The binder covers a β-sheet surface of the 50S ribosome-binding protein YggL from Hymenobacter, where aromatic and small hydrophobic side chains lie beside a helix bearing charged ones. All structures and outcomes here are computed predictions, with nothing measured in a lab.

Target: MKKRLRKKLRLREFKTRQWWMNCKFHPGLTEGRADEVKEIFSAFANAQGLFVFRAGSAEGYAFILDGSQHYKTPTEEQRLILTSFLQSLPEVASIEDKGLGYL

Starting minibinder, 93 residues: MSVLELLKKLTEKQRKRLIRILERFVKEFDVPPYKNWEEAKKKYGYYELEDGNYIVGYDKNGNLIIVFKKGEKVFKFDFTKEEAERLLEIIQQ

At the start, binder helix 2 lies over target W20, A62 and I64, binder strand 3 pairs with the target backbone at R54 and G56, and binder helix 4 covers target F51 and F53. Each mutant is made from, and compared with, the parent, meaning the best design so far.

## Mutant 1

Q: What does P33A do in the loop after binder helix 2?

A: It is predicted to boost binding. Proline has no stable target contact, while alanine grazes target G56 and S57. Nearby, binder F29 gains contact with target K24 and G60, so a freer backbone may let this region settle. This mutant becomes the parent.

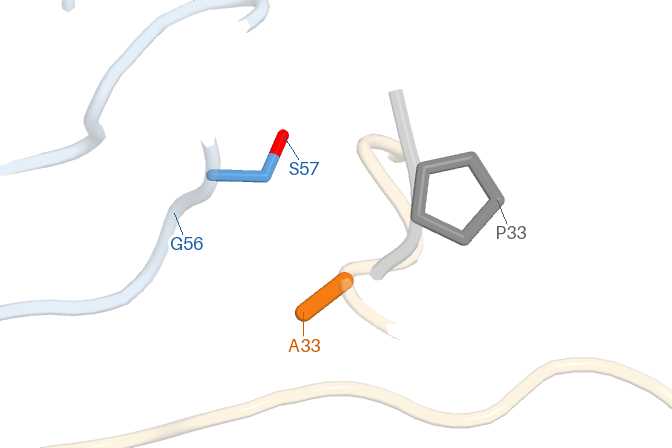
P33A beside target G56 and S57, with the old side chain gray, the new one orange and target residues blue. Only one of the repeated predictions is pictured each time, with dashes for its possible hydrogen bonds; the text follows the consensus of the predictions, so the two can differ.

## Mutant 2

Q: What follows from F29R in helix 2 with D78E in strand 3?

A: Predicted affinity falls sharply. Arginine leaves the phenylalanine's site around target N22, Y61 and A62 for W20 and K98. The longer acid at 78 keeps the salt bridge to target K38 but loses the one to R54. Either edit could be responsible, and neither is kept.

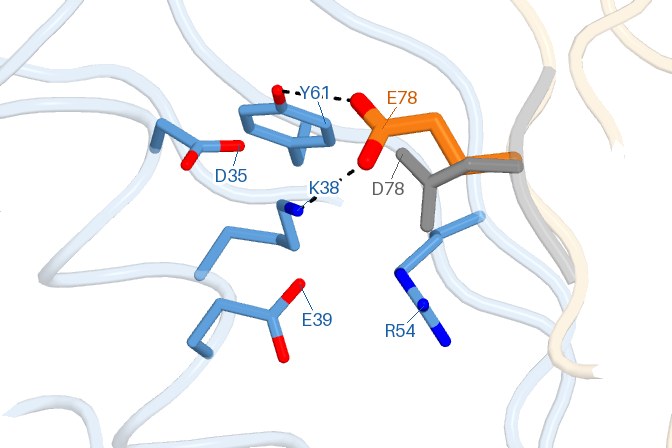
D78E with target D35, K38, E39, R54 and Y61.

## Mutant 3

Q: How does D78N fare with E83I in helix 4?

A: The pair comes out behind in the prediction. Asparagine preserves the backbone pairing but gives up the salt bridges to target K38 and R54. Isoleucine stays against target F51 and F53 but cannot hydrogen-bond to the V52 backbone. The binder also shifts, making the cause hard to assign.

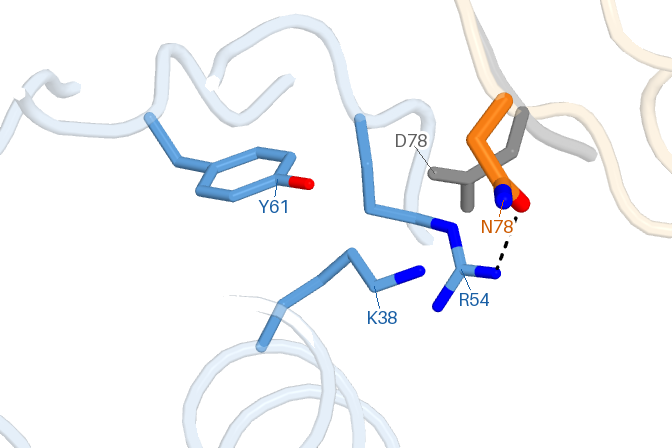
D78N with target K38, R54 and Y61.

## Mutant 4

Q: What about E28V in helix 2 with E82K in helix 4?

A: Predicted affinity increases. Valine stays on target W20, trades a salt bridge with K98 for packing, and bonds through its backbone to N22. Lysine rests against target F51, which glutamate only brushes. Better nonpolar contact at either site may explain the gain, and both edits join the parent.

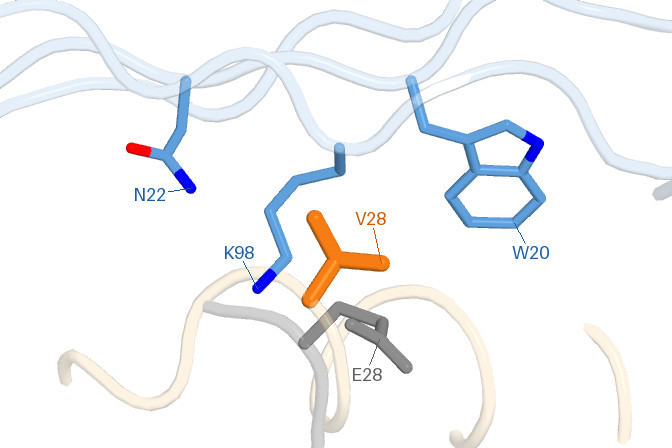
E28V with target W20, N22 and K98.

## Mutant 5

Q: What happens when F29A accompanies K82R?

A: The prediction is about level, so the parent stays. Alanine retains only target A62 from the ring's broad footprint, while arginine remains on target F51 and adds a hydrogen bond to Q69. Either the ring is dispensable or the edits offset each other.

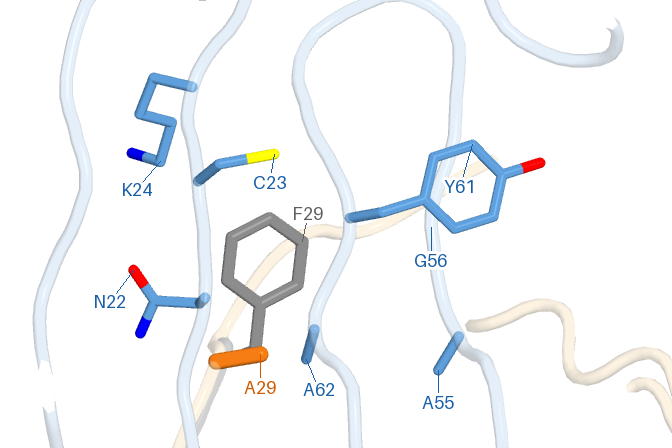
F29A with target N22, K24, Y61 and A62.

## Mutant 6

Q: What does the loop edit V31P do?

A: It is expected to hurt. Position 31 moves from target E59 to A55, and binder V28 loses its hydrogen bond to target N22 and its contact with K98. Proline's rigid backbone may disturb the end of helix 2 in this parent.

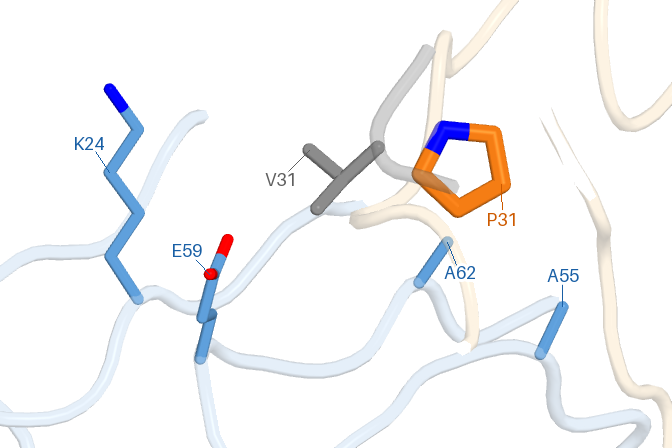
V31P with target K24, A55, E59 and A62.

## Mutant 7

Q: How do A33G in the loop and R86I in helix 4 fare together?

A: They come out far behind in the prediction. Isoleucine still meets target F51 and F53 but lacks arginine's salt bridge to D66 and hydrogen bond to S68. Glycine loses a faint contact with target G56. The missing polar bonds are a plausible cause, though a looser loop could contribute.

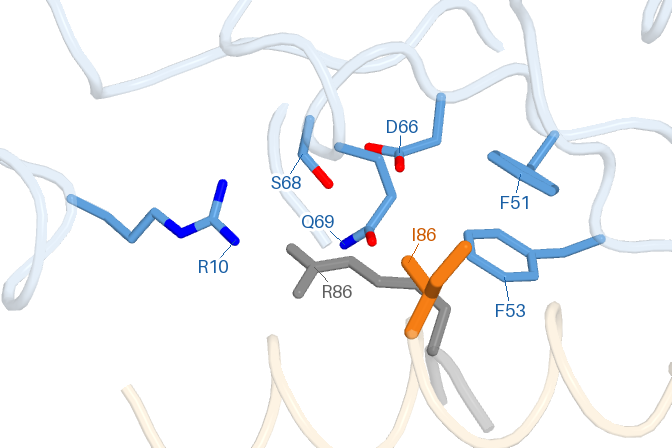
R86I with target F51, F53, D66, S68 and Q69.

## Mutant 8

Q: What is the effect of F77Y in strand 3?

A: Predicted affinity holds about steady. Both rings lie against target A55, and the added hydroxyl finds no target partner. The parent keeps phenylalanine.

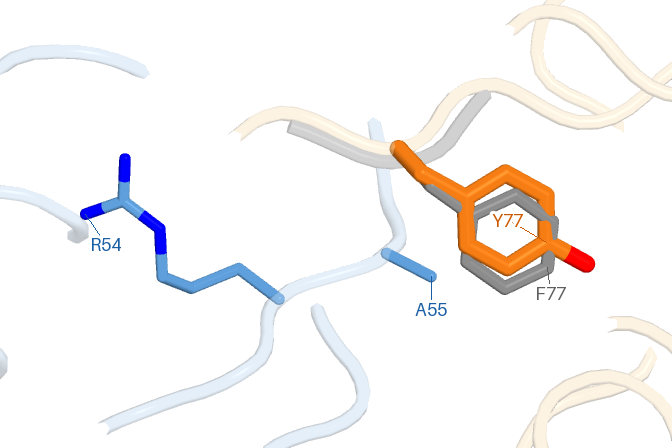
F77Y with target R54 and A55.

## Mutant 9

Q: What does L87P do in helix 4?

A: It is predicted to diminish binding greatly. Proline contacts target F53 more fully than leucine does, but binder E83 loses both that ring and its bond to the target V52 backbone. Lacking an amide hydrogen, proline probably distorts the helix that positions E83.

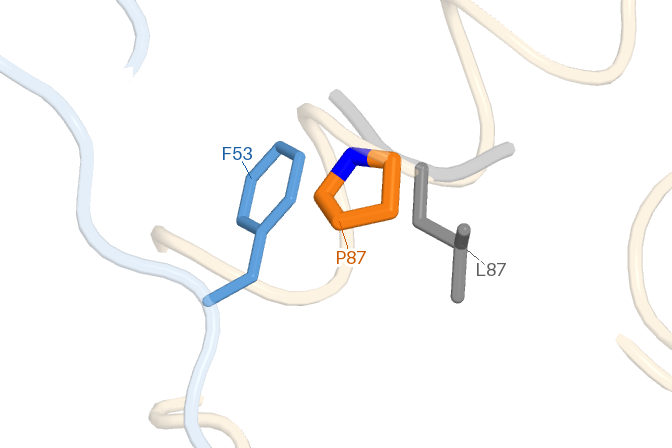
L87P with target F53.

## Mutant 10

Q: What comes of F25Y in helix 2 with D78A?

A: Predicted affinity decreases steeply. Tyrosine keeps the contacts with target F53, A55 and I64, but brings a hydroxyl to a hydrophobic patch. Alanine loses the salt bridges to target K38 and R54 and the backbone pairing with R54. That loss looks costly, although the edits are not separated.

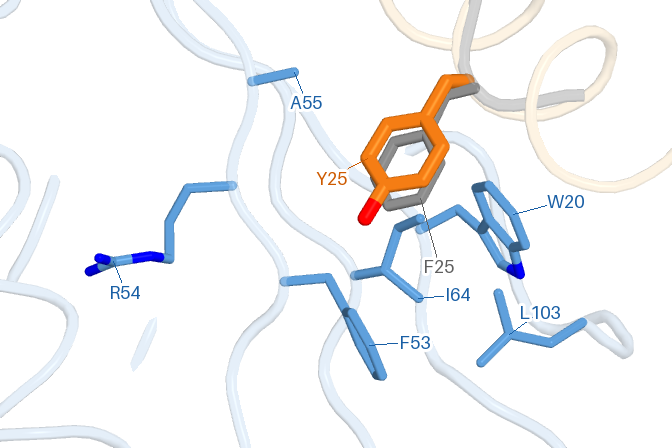
F25Y with target F53, R54, A55 and I64.

## Mutant 11

Q: How does E83W fare?

A: It is expected to hurt badly. Glutamate fits along target F51, V52 and F53, hydrogen-bonding to N46 and the V52 backbone. Tryptophan retains only the F51 contact, suggesting that this site suits a slender polar side chain better than a bulky ring.

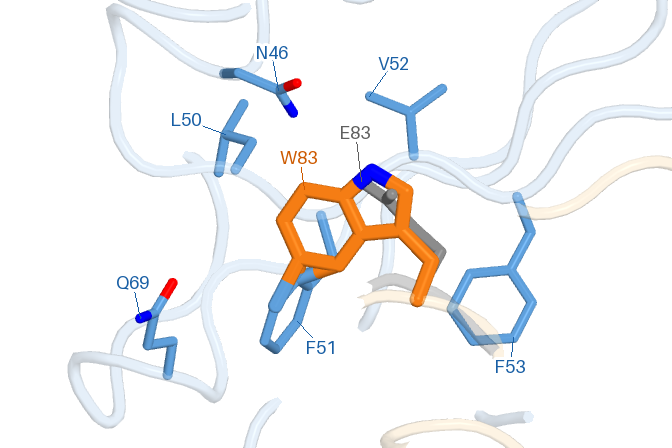
E83W with target N46, F51, V52 and F53.

## Mutant 12

Q: What does K82R do alone?

A: Predicted binding is essentially unchanged, and lysine stays. Arginine also lies on target F51, and its extra hydrogen bond to Q69 brings no evident benefit. This implies that F29A is roughly neutral in mutant 5.

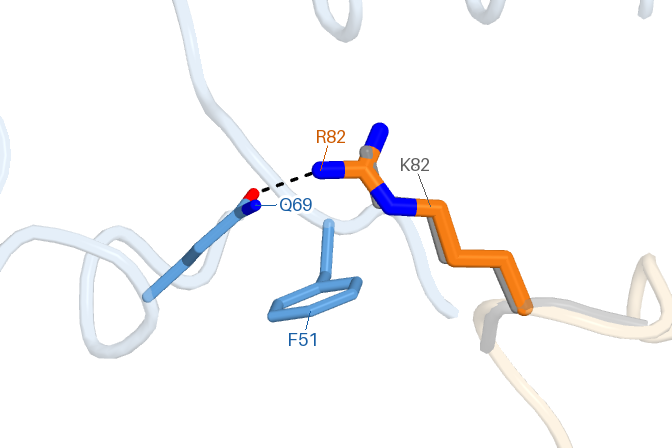
K82R with target F51 and Q69.

## Mutant 13

Q: What happens with F25T and F77L?

A: The pair about ties with the parent in the prediction and is not kept. Threonine holds target I64 but lets go of F53 and A55, while leucine takes over the ring's contact with A55 at position 77. The contacts do not explain why the lost packing costs so little.

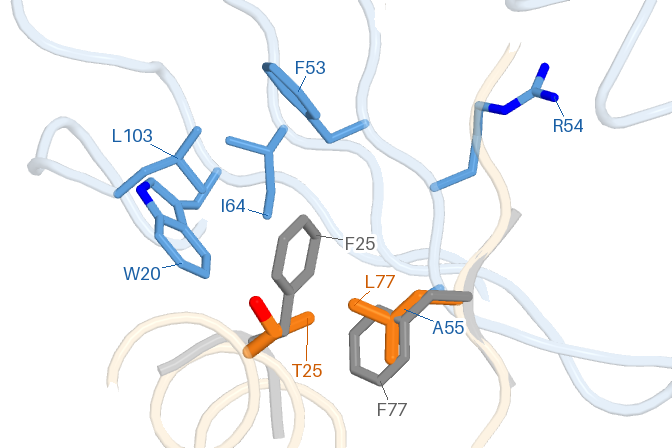
F25T and F77L with target F53, R54, A55 and I64.

## Mutant 14

Q: What about F29A with D30G, where helix 2 meets the loop?

A: Predicted affinity rises. Alanine gives up the ring's packing and bonds through its backbone to target N22. Glycine skims target N22 and A62, whereas aspartate has no lasting contact, and binder V31 moves onto target A55 and A62. Since F29A seems neutral earlier, glycine's flexibility may be the difference, alone or together with the vacated space. Both edits enter the parent.

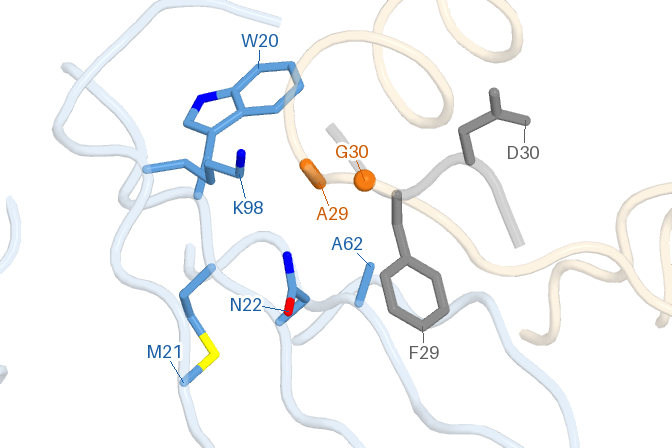
F29A and D30G with target W20, N22 and A62.

## Mutant 15

Q: How does the new parent respond to V31P with E83S?

A: Predicted affinity falls. Position 31 leaves target A55 and A62 for E59. Serine keeps contact with target F53 but appears too short for glutamate's hydrogen bonds to N46 and V52. Either change could matter.

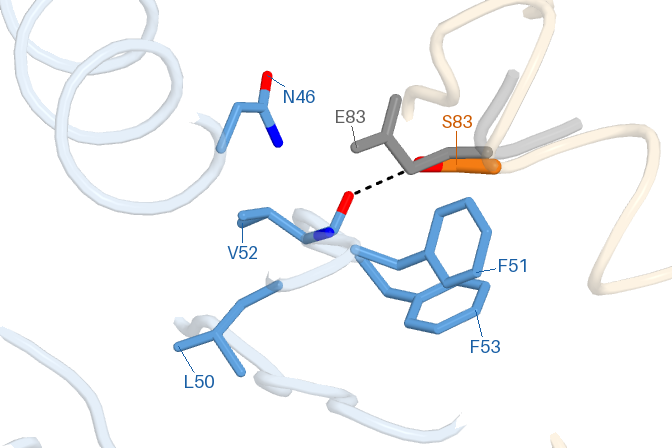
E83S with target N46, F51, V52 and F53.

## Mutant 16

Q: What do A29I and F77Y do together?

A: They are predicted to diminish binding. Isoleucine loses the backbone bond to target N22 and settles on A55 and A62, while binder V31 loses A62. Tyrosine remains on target A55. As F77Y is neutral in an earlier parent, isoleucine displacing the loop is the likelier cause.

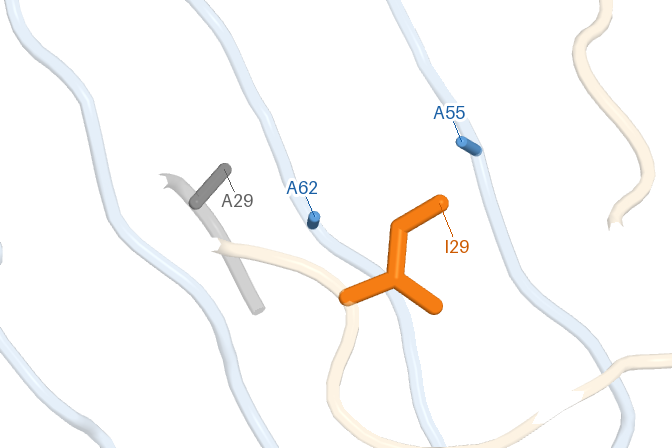
A29I with target A55 and A62.

## Mutant 17

Q: What does V31P do alone in this parent?

A: The prediction hardly moves, and valine stays. Proline keeps valine's contacts with target A55 and A62. The contrast with mutant 6 suggests that its effect depends on the neighbouring residues. It also implicates E83S in mutant 15, alone or in combination.

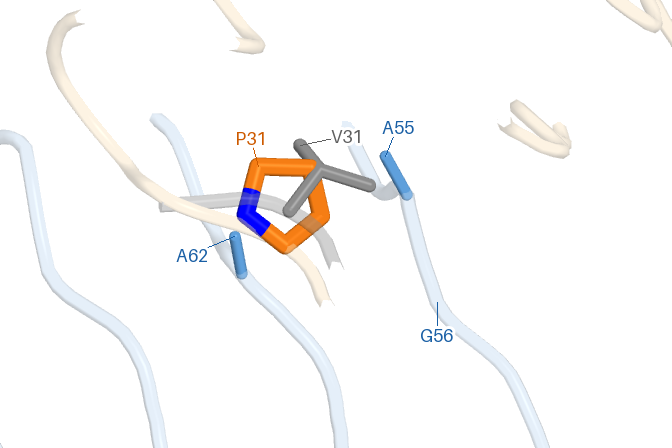
V31P with target A55, G56 and A62.

## Mutant 18

Q: What results from F25W with the loop edit K35F?

A: This mutant comes out far behind in the prediction. Tryptophan reaches target W20 but loses A62 and F63. Phenylalanine at 35 forfeits lysine's salt bridge to target E31 and finds no stable partner, and the loop loses contacts with target G56 and S57. Extra bulk, lost charge or both may be responsible.

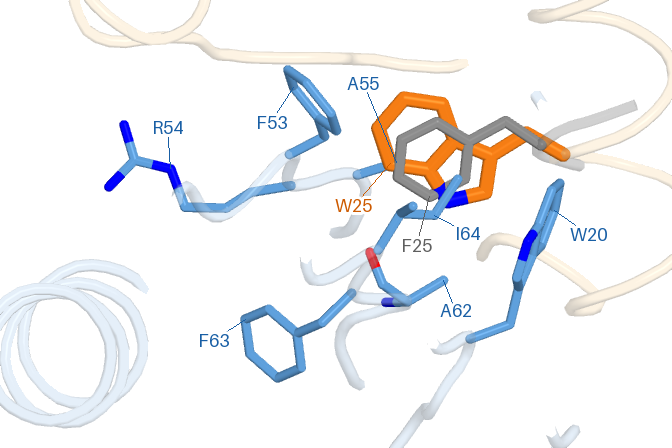
F25W with target W20, F53, A62, F63 and I64.

## What the predictions favor

The best design is mutant 14, which carries P33A, E28V, E82K, F29A and D30G and comes out far ahead of the start in the prediction, with a confidently modelled interface.

Final design: MSVLELLKKLTEKQRKRLIRILERFVKVAGVPAYKNWEEAKKKYGYYELEDGNYIVGYDKNGNLIIVFKKGEKVFKFDFTKKEAERLLEIIQQ

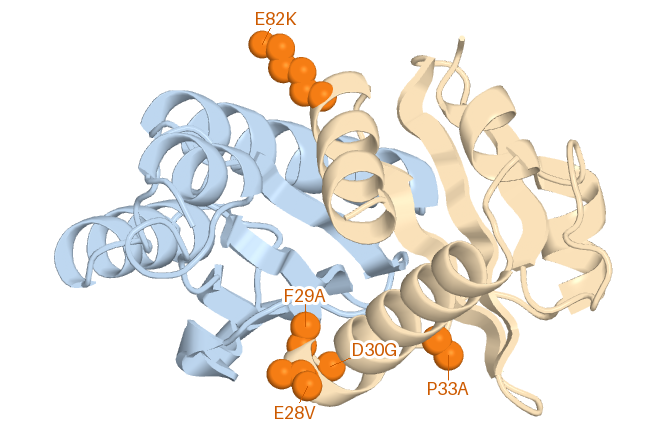
The final complex, with the target pale blue, the binder pale orange and side chains that differ from the start as orange spheres.

In binder helix 4, the predictions favor side chains that lie along target F51 and F53 and end in polar bonds: glutamate at 83 for target N46 and V52 and, less certainly, arginine at 86 for target D66 and S68. Lysine or arginine serves at 82. In strand 3, they favor backbone pairing through positions 76 and 78, with aspartate at 78 bridging target K38 and R54, though it is only ever edited alongside another position. Position 77 accepts either tested ring or leucine over target A55.

Across binder helix 2 and its loop, the favored arrangement has F25 on the hydrophobic patch around target I64, although threonine is tolerated alongside F77L, and V28 on target W20. Small residues at 29, 30 and 33 appear to let the backbone approach the sheet and binder V31 reach target A55 and A62, while binder K35 pairs with target E31.

The predictions disfavor proline at 87 and tryptophan at 83 most clearly. Paired edits also caution against isoleucine or serine at 83, larger rings at 25, arginine or isoleucine at 29, and removing the charges at 35, 78 or 86.